# A nanobody against a helix-hairpin-helix domain

The site to be covered mixes exposed leucine, methionine and aromatic side chains with lysines, a glutamate and open loop backbone. A binder has to shield the greasy surface from water without stranding the polar groups beside it. The target is the helix-hairpin-helix DNA-binding motif class 1 domain-containing protein from Moraxella lincolnii, possibly just one domain of it.

Target sequence: MVVIIATINAMLTYTPLMLTSLLKSDCMQYDEQHRPMVNINRADEATLTTLEGIGSSKAQAIILYREMFGGFANVDELAKVKGIGQKTVDNNRDRLSVID

Starting nanobody (VHH): QVQLVESGGGLVQAGDSLRVSCAGSGFTFSDYPLGWFRQAPGKEREFVASIPSDGGTRYADSVRGRFTISRDNAESMMYLQMNSLKPEDTAVYYCAAIEIYDLGGGYYFGFAYWGQGTQVTVSS

In silico complex, binder last:
Amino acid sequence: MVVIIATINAMLTYTPLMLTSLLKSDCMQYDEQHRPMVNINRADEATLTTLEGIGSSKAQAIILYREMFGGFANVDELAKVKGIGQKTVDNNRDRLSVID
Amino acid sequence: QVQLVESGGGLVQAGDSLRVSCAGSGFTFSDYPLGWFRQAPGKEREFVASIPSDGGTRYADSVRGRFTISRDNAESMMYLQMNSLKPEDTAVYYCAAIEIYDLGGGYYFGFAYWGQGTQVTVSS
């Protein structure tokens, strides 16, 4: 109880500088970092093209692969699609999934 | 030159059966995963069935139990037997083949080759 009140007081006392820094940096970063996860086994072409380095041609190849082979077993299998290398997978890894 | 040519489309009544065929040339047919896709007016092209080179078949839920995919590698032919046809099966049907590369450590997937399509129309 006392620790919680002291912590809240400390935040209120330093609020002008700390709040400004948090709002400018962390809120903008959270908005950018909270982009939706992309399930490569279900996402449509438009959603797949939101991935960095993935244009319409590569998105269509991803869809074709999953339909013909029953899907990707893990996100690293994405690099088996021609034109998609491991660097592209790694650059998007925090947004990629194979399950909901 | 890789070529895929569909045939066997036509106008049928609901409940009828129809078989569409895909002839391949210019490549080693047995090495390619093959599939059927369809596109109805105003809709995106959708998966219908696939038959990878190892023979495992897959079907879209909307056609499972009614459609059967097969391939004859000796004749370089793929078939789609469509039974119990419904008006919603009306579409242009495309066959497809996917290039596979072996670069060590597994298969890599290249370009898809598509046929010109064959029209299937199912009237009620």
């Amino acid at each position: 109880m006392v620790v919680i009140i002291a912590t809240i007081n400390a935040m209120l006392t330093y609020t002008p500088l700390m709040l400004t820094s948090l709002l400018k940096s962390d809120c903008m970063q959270y908005d950018e970092q909270h982009r939706p996860m992309v399930n490569i086994n279900r996402a449509d072409e438009a959603t797949l093209t939101t991935l960095e380095g993935i244009g319409s041609s590569k998105a269509q190849a991803i869809i074709l692969y999953r339909e013909m082979f029953g899907g990707f077993a893990n996100v690293d299998e994405l690099a088996k699609v021609k034109g998609i290398g491991q660097k592209t997978v790694d650059n998007n890894r925090d947004r990629l999934s194979v399950i909901d | 030159q890789v070529q895929l040519v569909e045939s066997g489309g036509g106008l049928v009544q609901a409940g009828d059966s129809l078989r569409v065929s895909c002839a391949g040339s210019g490549f080693t047919f047995s090495d390619y995963p093959l599939g059927w896709f369809r596109q109805a007016p105003g809709k995106e092209r959708e998966f219908v069935a696939s038959i990878p080179s190892d023979g495992g078949t897959r079907y879209a839920d909307s056609v499972r139990g009614r459609f059967t995919i097969s391939r004859d590698n000796a004749e370089s032919m793929m078939y789609l037997q469509m039974n119990s046809l419904k008006p919603e099966d009306t579409a242009v049907y495309y066959c497809a083949a996917i290039e596979i590369y072996d670069l060590g450590g597994g298969y890599y997937f290249g370009f898809a080759y598509w046929g010109q399509g064959t029209q299937v129309t199912v009237s009620s």

All structures and binding outcomes here come from computation, and none is measured. Numbering is sequential along each chain and follows no antibody scheme. Every replacement is in the binder, and each design is compared with the parent sequence, the best one up to that point.

## The hydrophobic patch

In CDR3, I98->L alters a residue resting on target L64 and M68. Introducing it leaves predicted affinity about unchanged. Leucine meets target Y65, M68 and F69, while binder I100 reaches target F69 and binder F109 reaches target V81. The rearrangement seems an even trade, and the parent sequence stays.

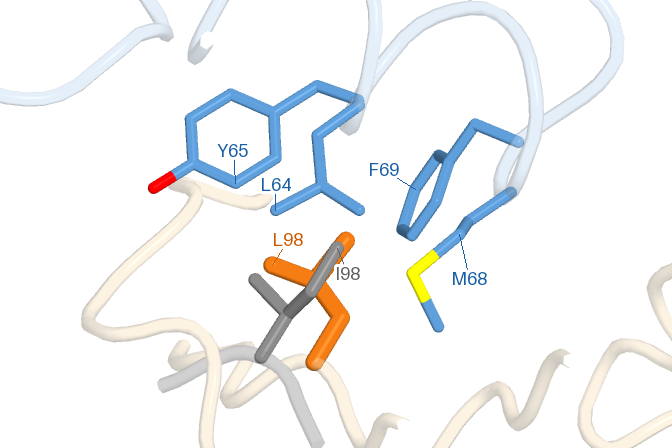
I98->L beside target L64, Y65, M68 and F69, with the old side chain gray, the new one orange and target residues blue. Throughout, dashed lines are the polar contacts of just the one model drawn; the text follows the consensus of the predictions, so the two can differ.

The next design combines G35->R in CDR1 with F111->W and A112->Y in CDR3, where the old residues only graze target M68, K82 and L64, respectively. The triple mutation compromises predicted affinity and is dropped. No reliable pose emerges. Added bulk may crowd the interface, but no single replacement can be blamed.

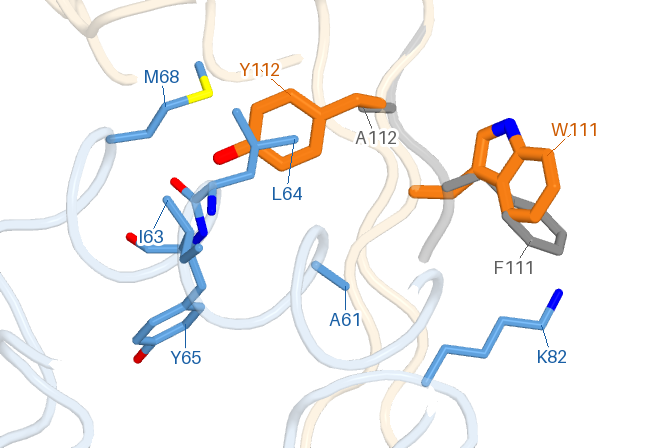
F111->W and A112->Y overlaid on the parent's pose, near target A61, L64, Y65, M68 and K82.

Binder S50, in CDR2, lies against target M68 and hydrogen-bonds to its backbone. If S50->V is made, binding is likely to be poorer. The complex cannot be modelled with confidence, plausibly because valine lacks the hydroxyl for that bond. Serine stays.

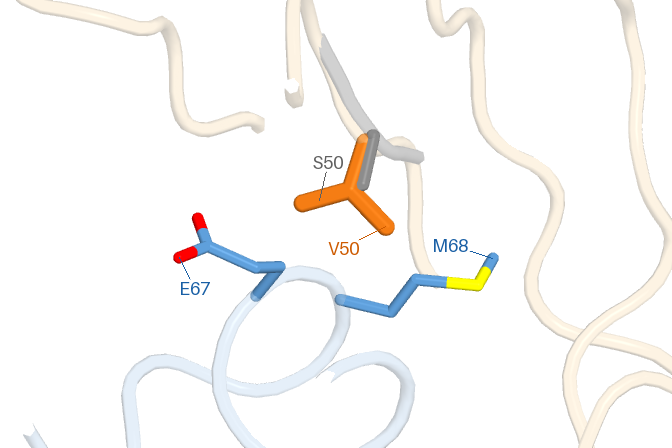
S50->V overlaid on the parent's pose, beside target E67 and M68.

I100->V trims a CDR3 residue with no consistent target contact. Swapped into the parent sequence, it boosts predicted binding and is carried forward. Valine makes no consistent contact either, so the interface does not explain the gain.

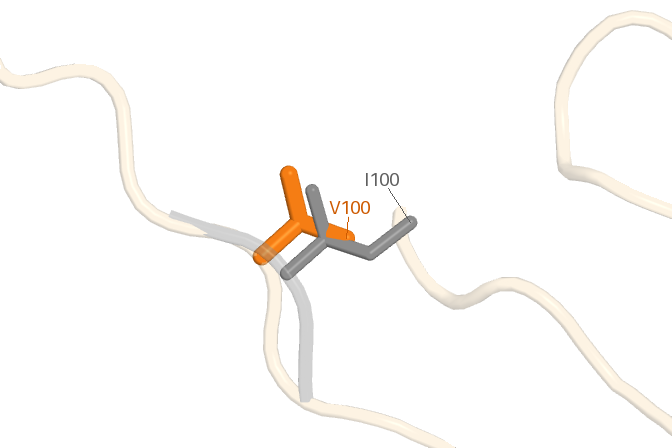
I100->V, with no target residue close enough to draw.

## The edges of CDR3 and CDR2

Y107->F removes a hydroxyl from a CDR3 residue that just brushes target K80. Introducing it leaves modelled affinity much the same. Phenylalanine is equally peripheral, suggesting that the hydroxyl contributes little. The parent sequence is retained.

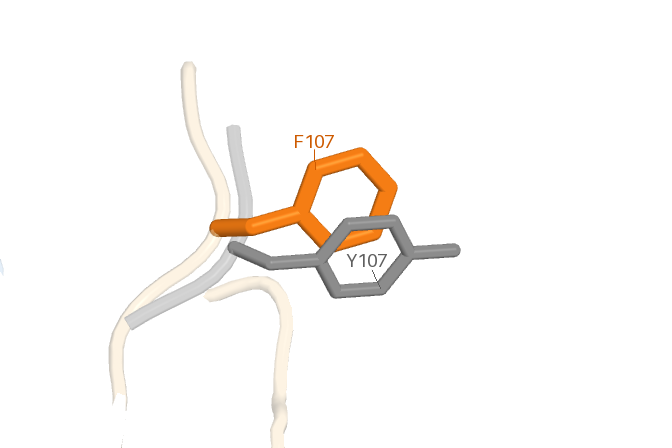
Y107->F, with no target residue within drawing range.

A112->Y now comes alone, replacing the alanine that skims target L64. The mutation severely compromises predicted affinity and is set aside. There is no dependable pose, so perhaps the large ring cannot be accommodated among these CDR3 neighbors.

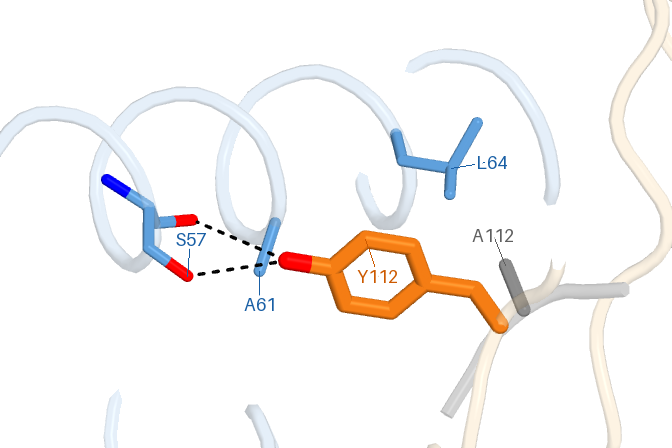
A112->Y near target S57, A61 and L64.

I98->L returns, this time alongside V100, again replacing the isoleucine on target L64 and M68. If it is made here, binding is likely to be poorer. No convincing pose is found, and isoleucine stays. The contrast with the earlier result suggests that tolerance at this position depends on the rest of the loop.

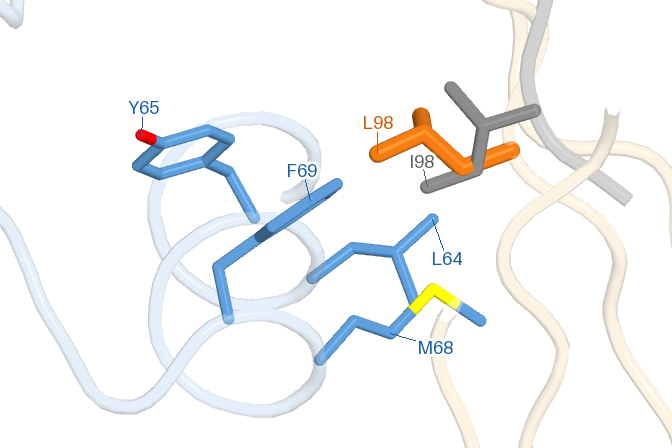
I98->L in the V100 background, beside target L64, Y65, M68 and F69.

In CDR2, P52->T replaces a proline that sits against target F69. Swapped in, the change impairs predicted binding and is discarded. Threonine has no lasting target contact. Proline's rigid, nonpolar ring probably suits the aromatic side chain better.

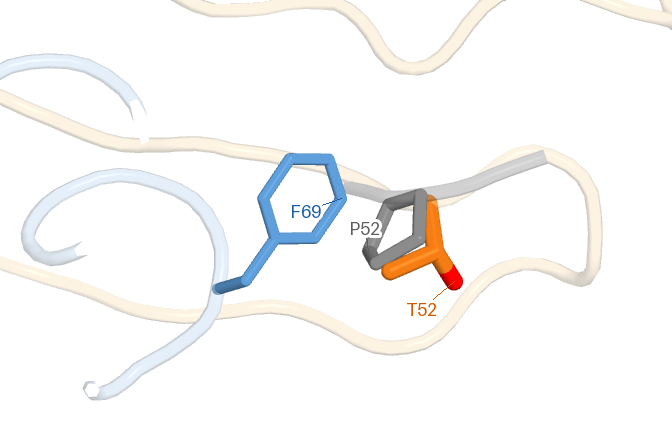
P52->T beside target F69.

## CDR3 along the helix and the lysines

Y107->F, F111->D and A112->Y come together, at positions that only graze target K80, K82 and L64, respectively. Introducing all three increases predicted affinity, and this becomes the parent sequence. F107 remains peripheral, D111 lies against target K82 and forms a salt bridge with it, and Y112 covers target A61, L64 and Y65.

Since A112->Y alone is strongly unfavorable in the model, its value evidently depends on context. The salt bridge may hold the loop where tyrosine fits, although F111->D is never tested by itself.

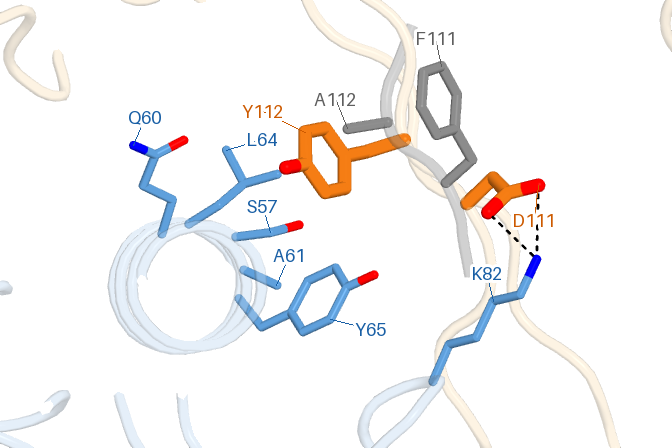
A112->Y and F111->D with target S57, Q60, A61, L64, Y65 and K82.

Y108->I replaces a CDR3 ring lying against target K80. The mutation compromises predicted affinity, so tyrosine stays. Isoleucine still touches that lysine, but binder I98 loses its packing on target L64, as does binder D111 on target K82. The broad ring may help position the whole loop.

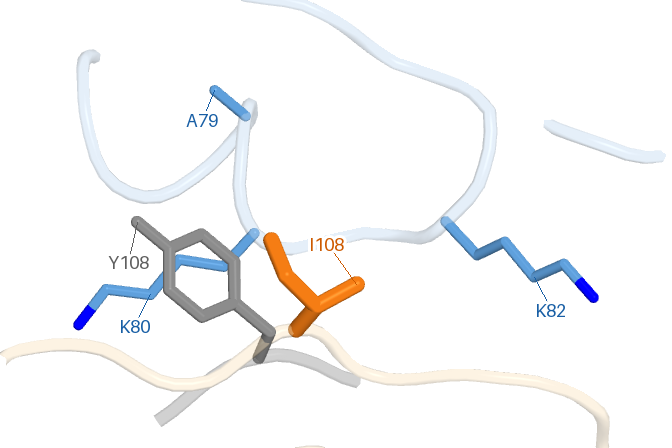
Y108->I near target A79, K80 and K82.

Binder F109 nestles among target Y65, F69, K80 and V81, and its backbone hydrogen-bonds to the backbone of target K80 and K82. If F109->H is made, binding is likely to be much poorer. The model finds no trustworthy pose, and the design is dropped. A polar imidazole is probably costly to bury in this largely nonpolar pocket.

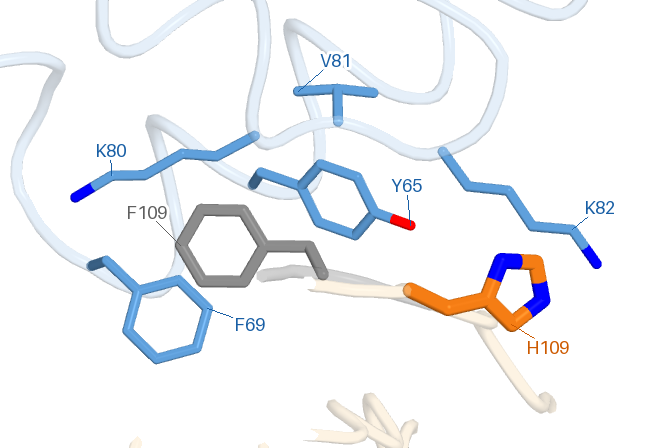
F109->H overlaid on the parent's pose, among target Y65, F69, K80, V81 and K82.

## Around target F69 and the adjoining helix

R58->Y replaces a CDR2 arginine that contacts target F69 and G70 and hydrogen-bonds to the backbone of target E67. Swapped into the parent sequence, it impairs predicted binding and is not kept. Tyrosine retains the packing but loses the bond, and the pose shifts. Binder S50 now bonds to that backbone, and some new packing appears, but binder F109 loses both its packing and its backbone bond with target K80. Arginine may help keep the binder in register.

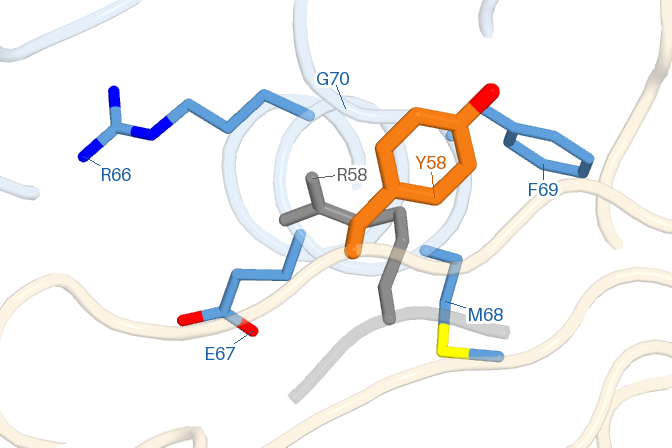
R58->Y beside target E67, M68, F69 and G70.

In CDR1, P33->A shrinks another residue touching target F69. Introducing it increases predicted affinity, and it is carried forward. Alanine keeps the contact, while binder Y112 gains hydrogen bonds to target Q60 and the backbone of target S57. The smaller residue may let the binder settle more favorably against the helix.

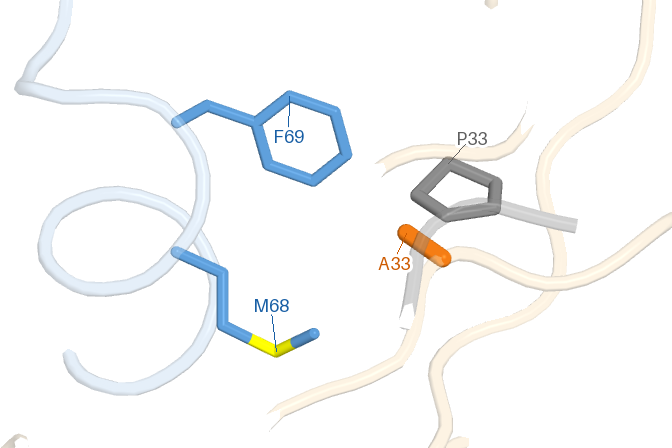
P33->A beside target M68 and F69.

Y112->V replaces the tyrosine that makes those bonds and covers target A61 and L64. The mutation sharply compromises predicted affinity and is dropped. Valine reaches only target L64, and binder F37 loses contact with target E67. The side chain appears too short to span the helix face.

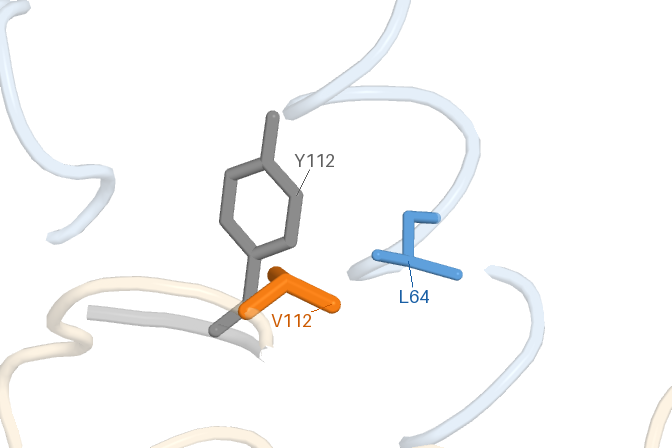
Y112->V near target L64, with the old binder overlaid on the new pose.

F109->V replaces the ring now resting on target Y65, F69 and K80. If it is made, binding is likely to be better, and the design becomes the parent sequence. Valine keeps both backbone bonds and contacts target Y65, F69 and V81. Binder V100 and F107 now reach target F69, and F107 also meets target Y65, although packing is lost between binder I98 and target M68 and between binder D111 and target K82. Taken with the histidine result, this suggests that the pocket needs nonpolar character rather than a ring, and that a compact residue lets its neighbors close in.

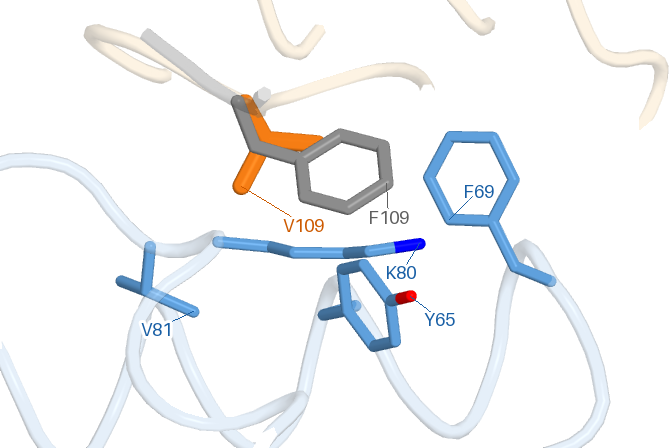
F109->V among target Y65, F69, K80 and V81.

Y112->F removes the hydroxyl from a residue that hydrogen-bonds to target S57 and Q60 and lies on target Q60, A61 and L64. Swapped in, it does not appreciably alter predicted binding, and tyrosine stays. Phenylalanine covers the same stretch without those bonds. Binder W114 gains a hydrogen bond to target Q60 and binder I98 regains target L64, while binder F107 loses target Y65. The ring seems to matter more than its hydroxyl.

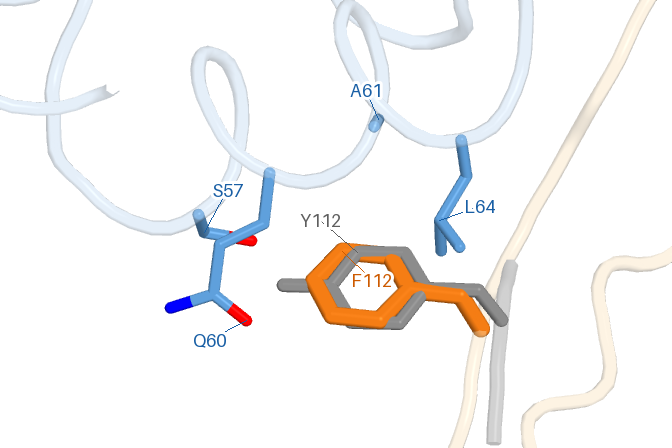
Y112->F along target S57, Q60, A61 and L64.

Y112->N puts a small amide in place of the same tyrosine. Introducing it decreases predicted affinity, and it is not kept. Asparagine touches only target L64 and makes none of the hydrogen bonds, while binder V100 loses target F69. Like valine, it probably lacks the necessary reach and surface.

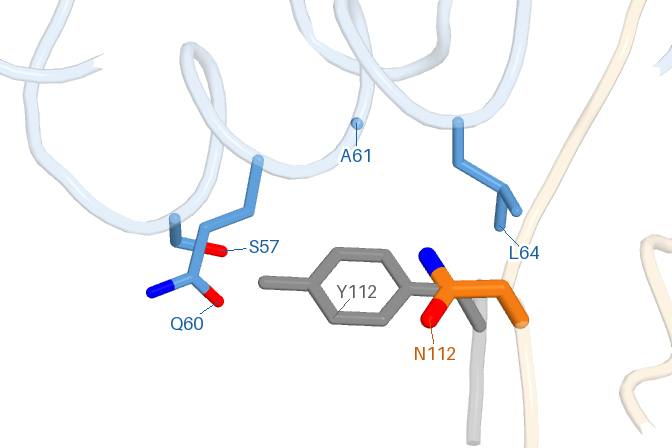
Y112->N along target S57, Q60, A61 and L64.

## The assembled interface

The best design carries P33->A, I100->V, Y107->F, F109->V, F111->D and A112->Y. It is predicted to bind far better than the starting nanobody, with a confidently modelled interface.

Final sequence: QVQLVESGGGLVQAGDSLRVSCAGSGFTFSDYALGWFRQAPGKEREFVASIPSDGGTRYADSVRGRFTISRDNAESMMYLQMNSLKPEDTAVYYCAAIEVYDLGGGFYVGDYYWGQGTQVTVSS

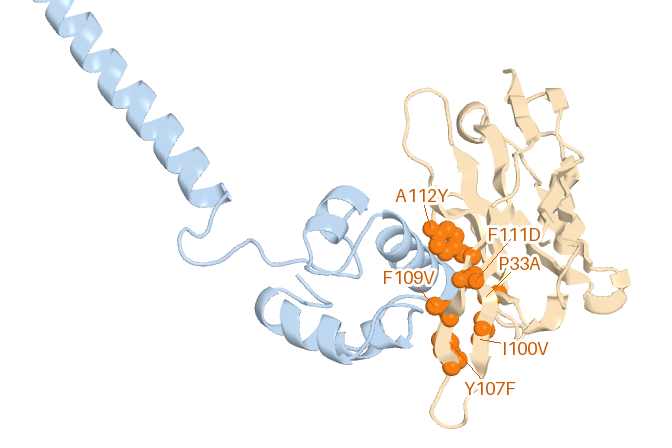
The whole final complex, with the target pale blue, the binder pale orange and side chains that differ from the start as orange spheres.

The predictions favor a compact, nonpolar surround for target Y65 and F69, supplied by binder A33, P52, V100, F107 and V109. Framework residues F37, F47 and W114 cover target L64 and E67. Position 112 does best with a tyrosine or phenylalanine ring along the helix from target S57 to L64, in a loop that also carries F107 and D111.

At the polar rim, the predictions favor binder S50 and R58 bonding to the backbone of target M68 and E67, Y108 against target K80, and D111 paired with target K82. The backbone of binder residue 109 pairs with that of both lysines. They disfavor histidine at 109, short side chains at 112 in this loop, leucine at 98 alongside V100, and the tested departures from S50, P52, R58 and Y108.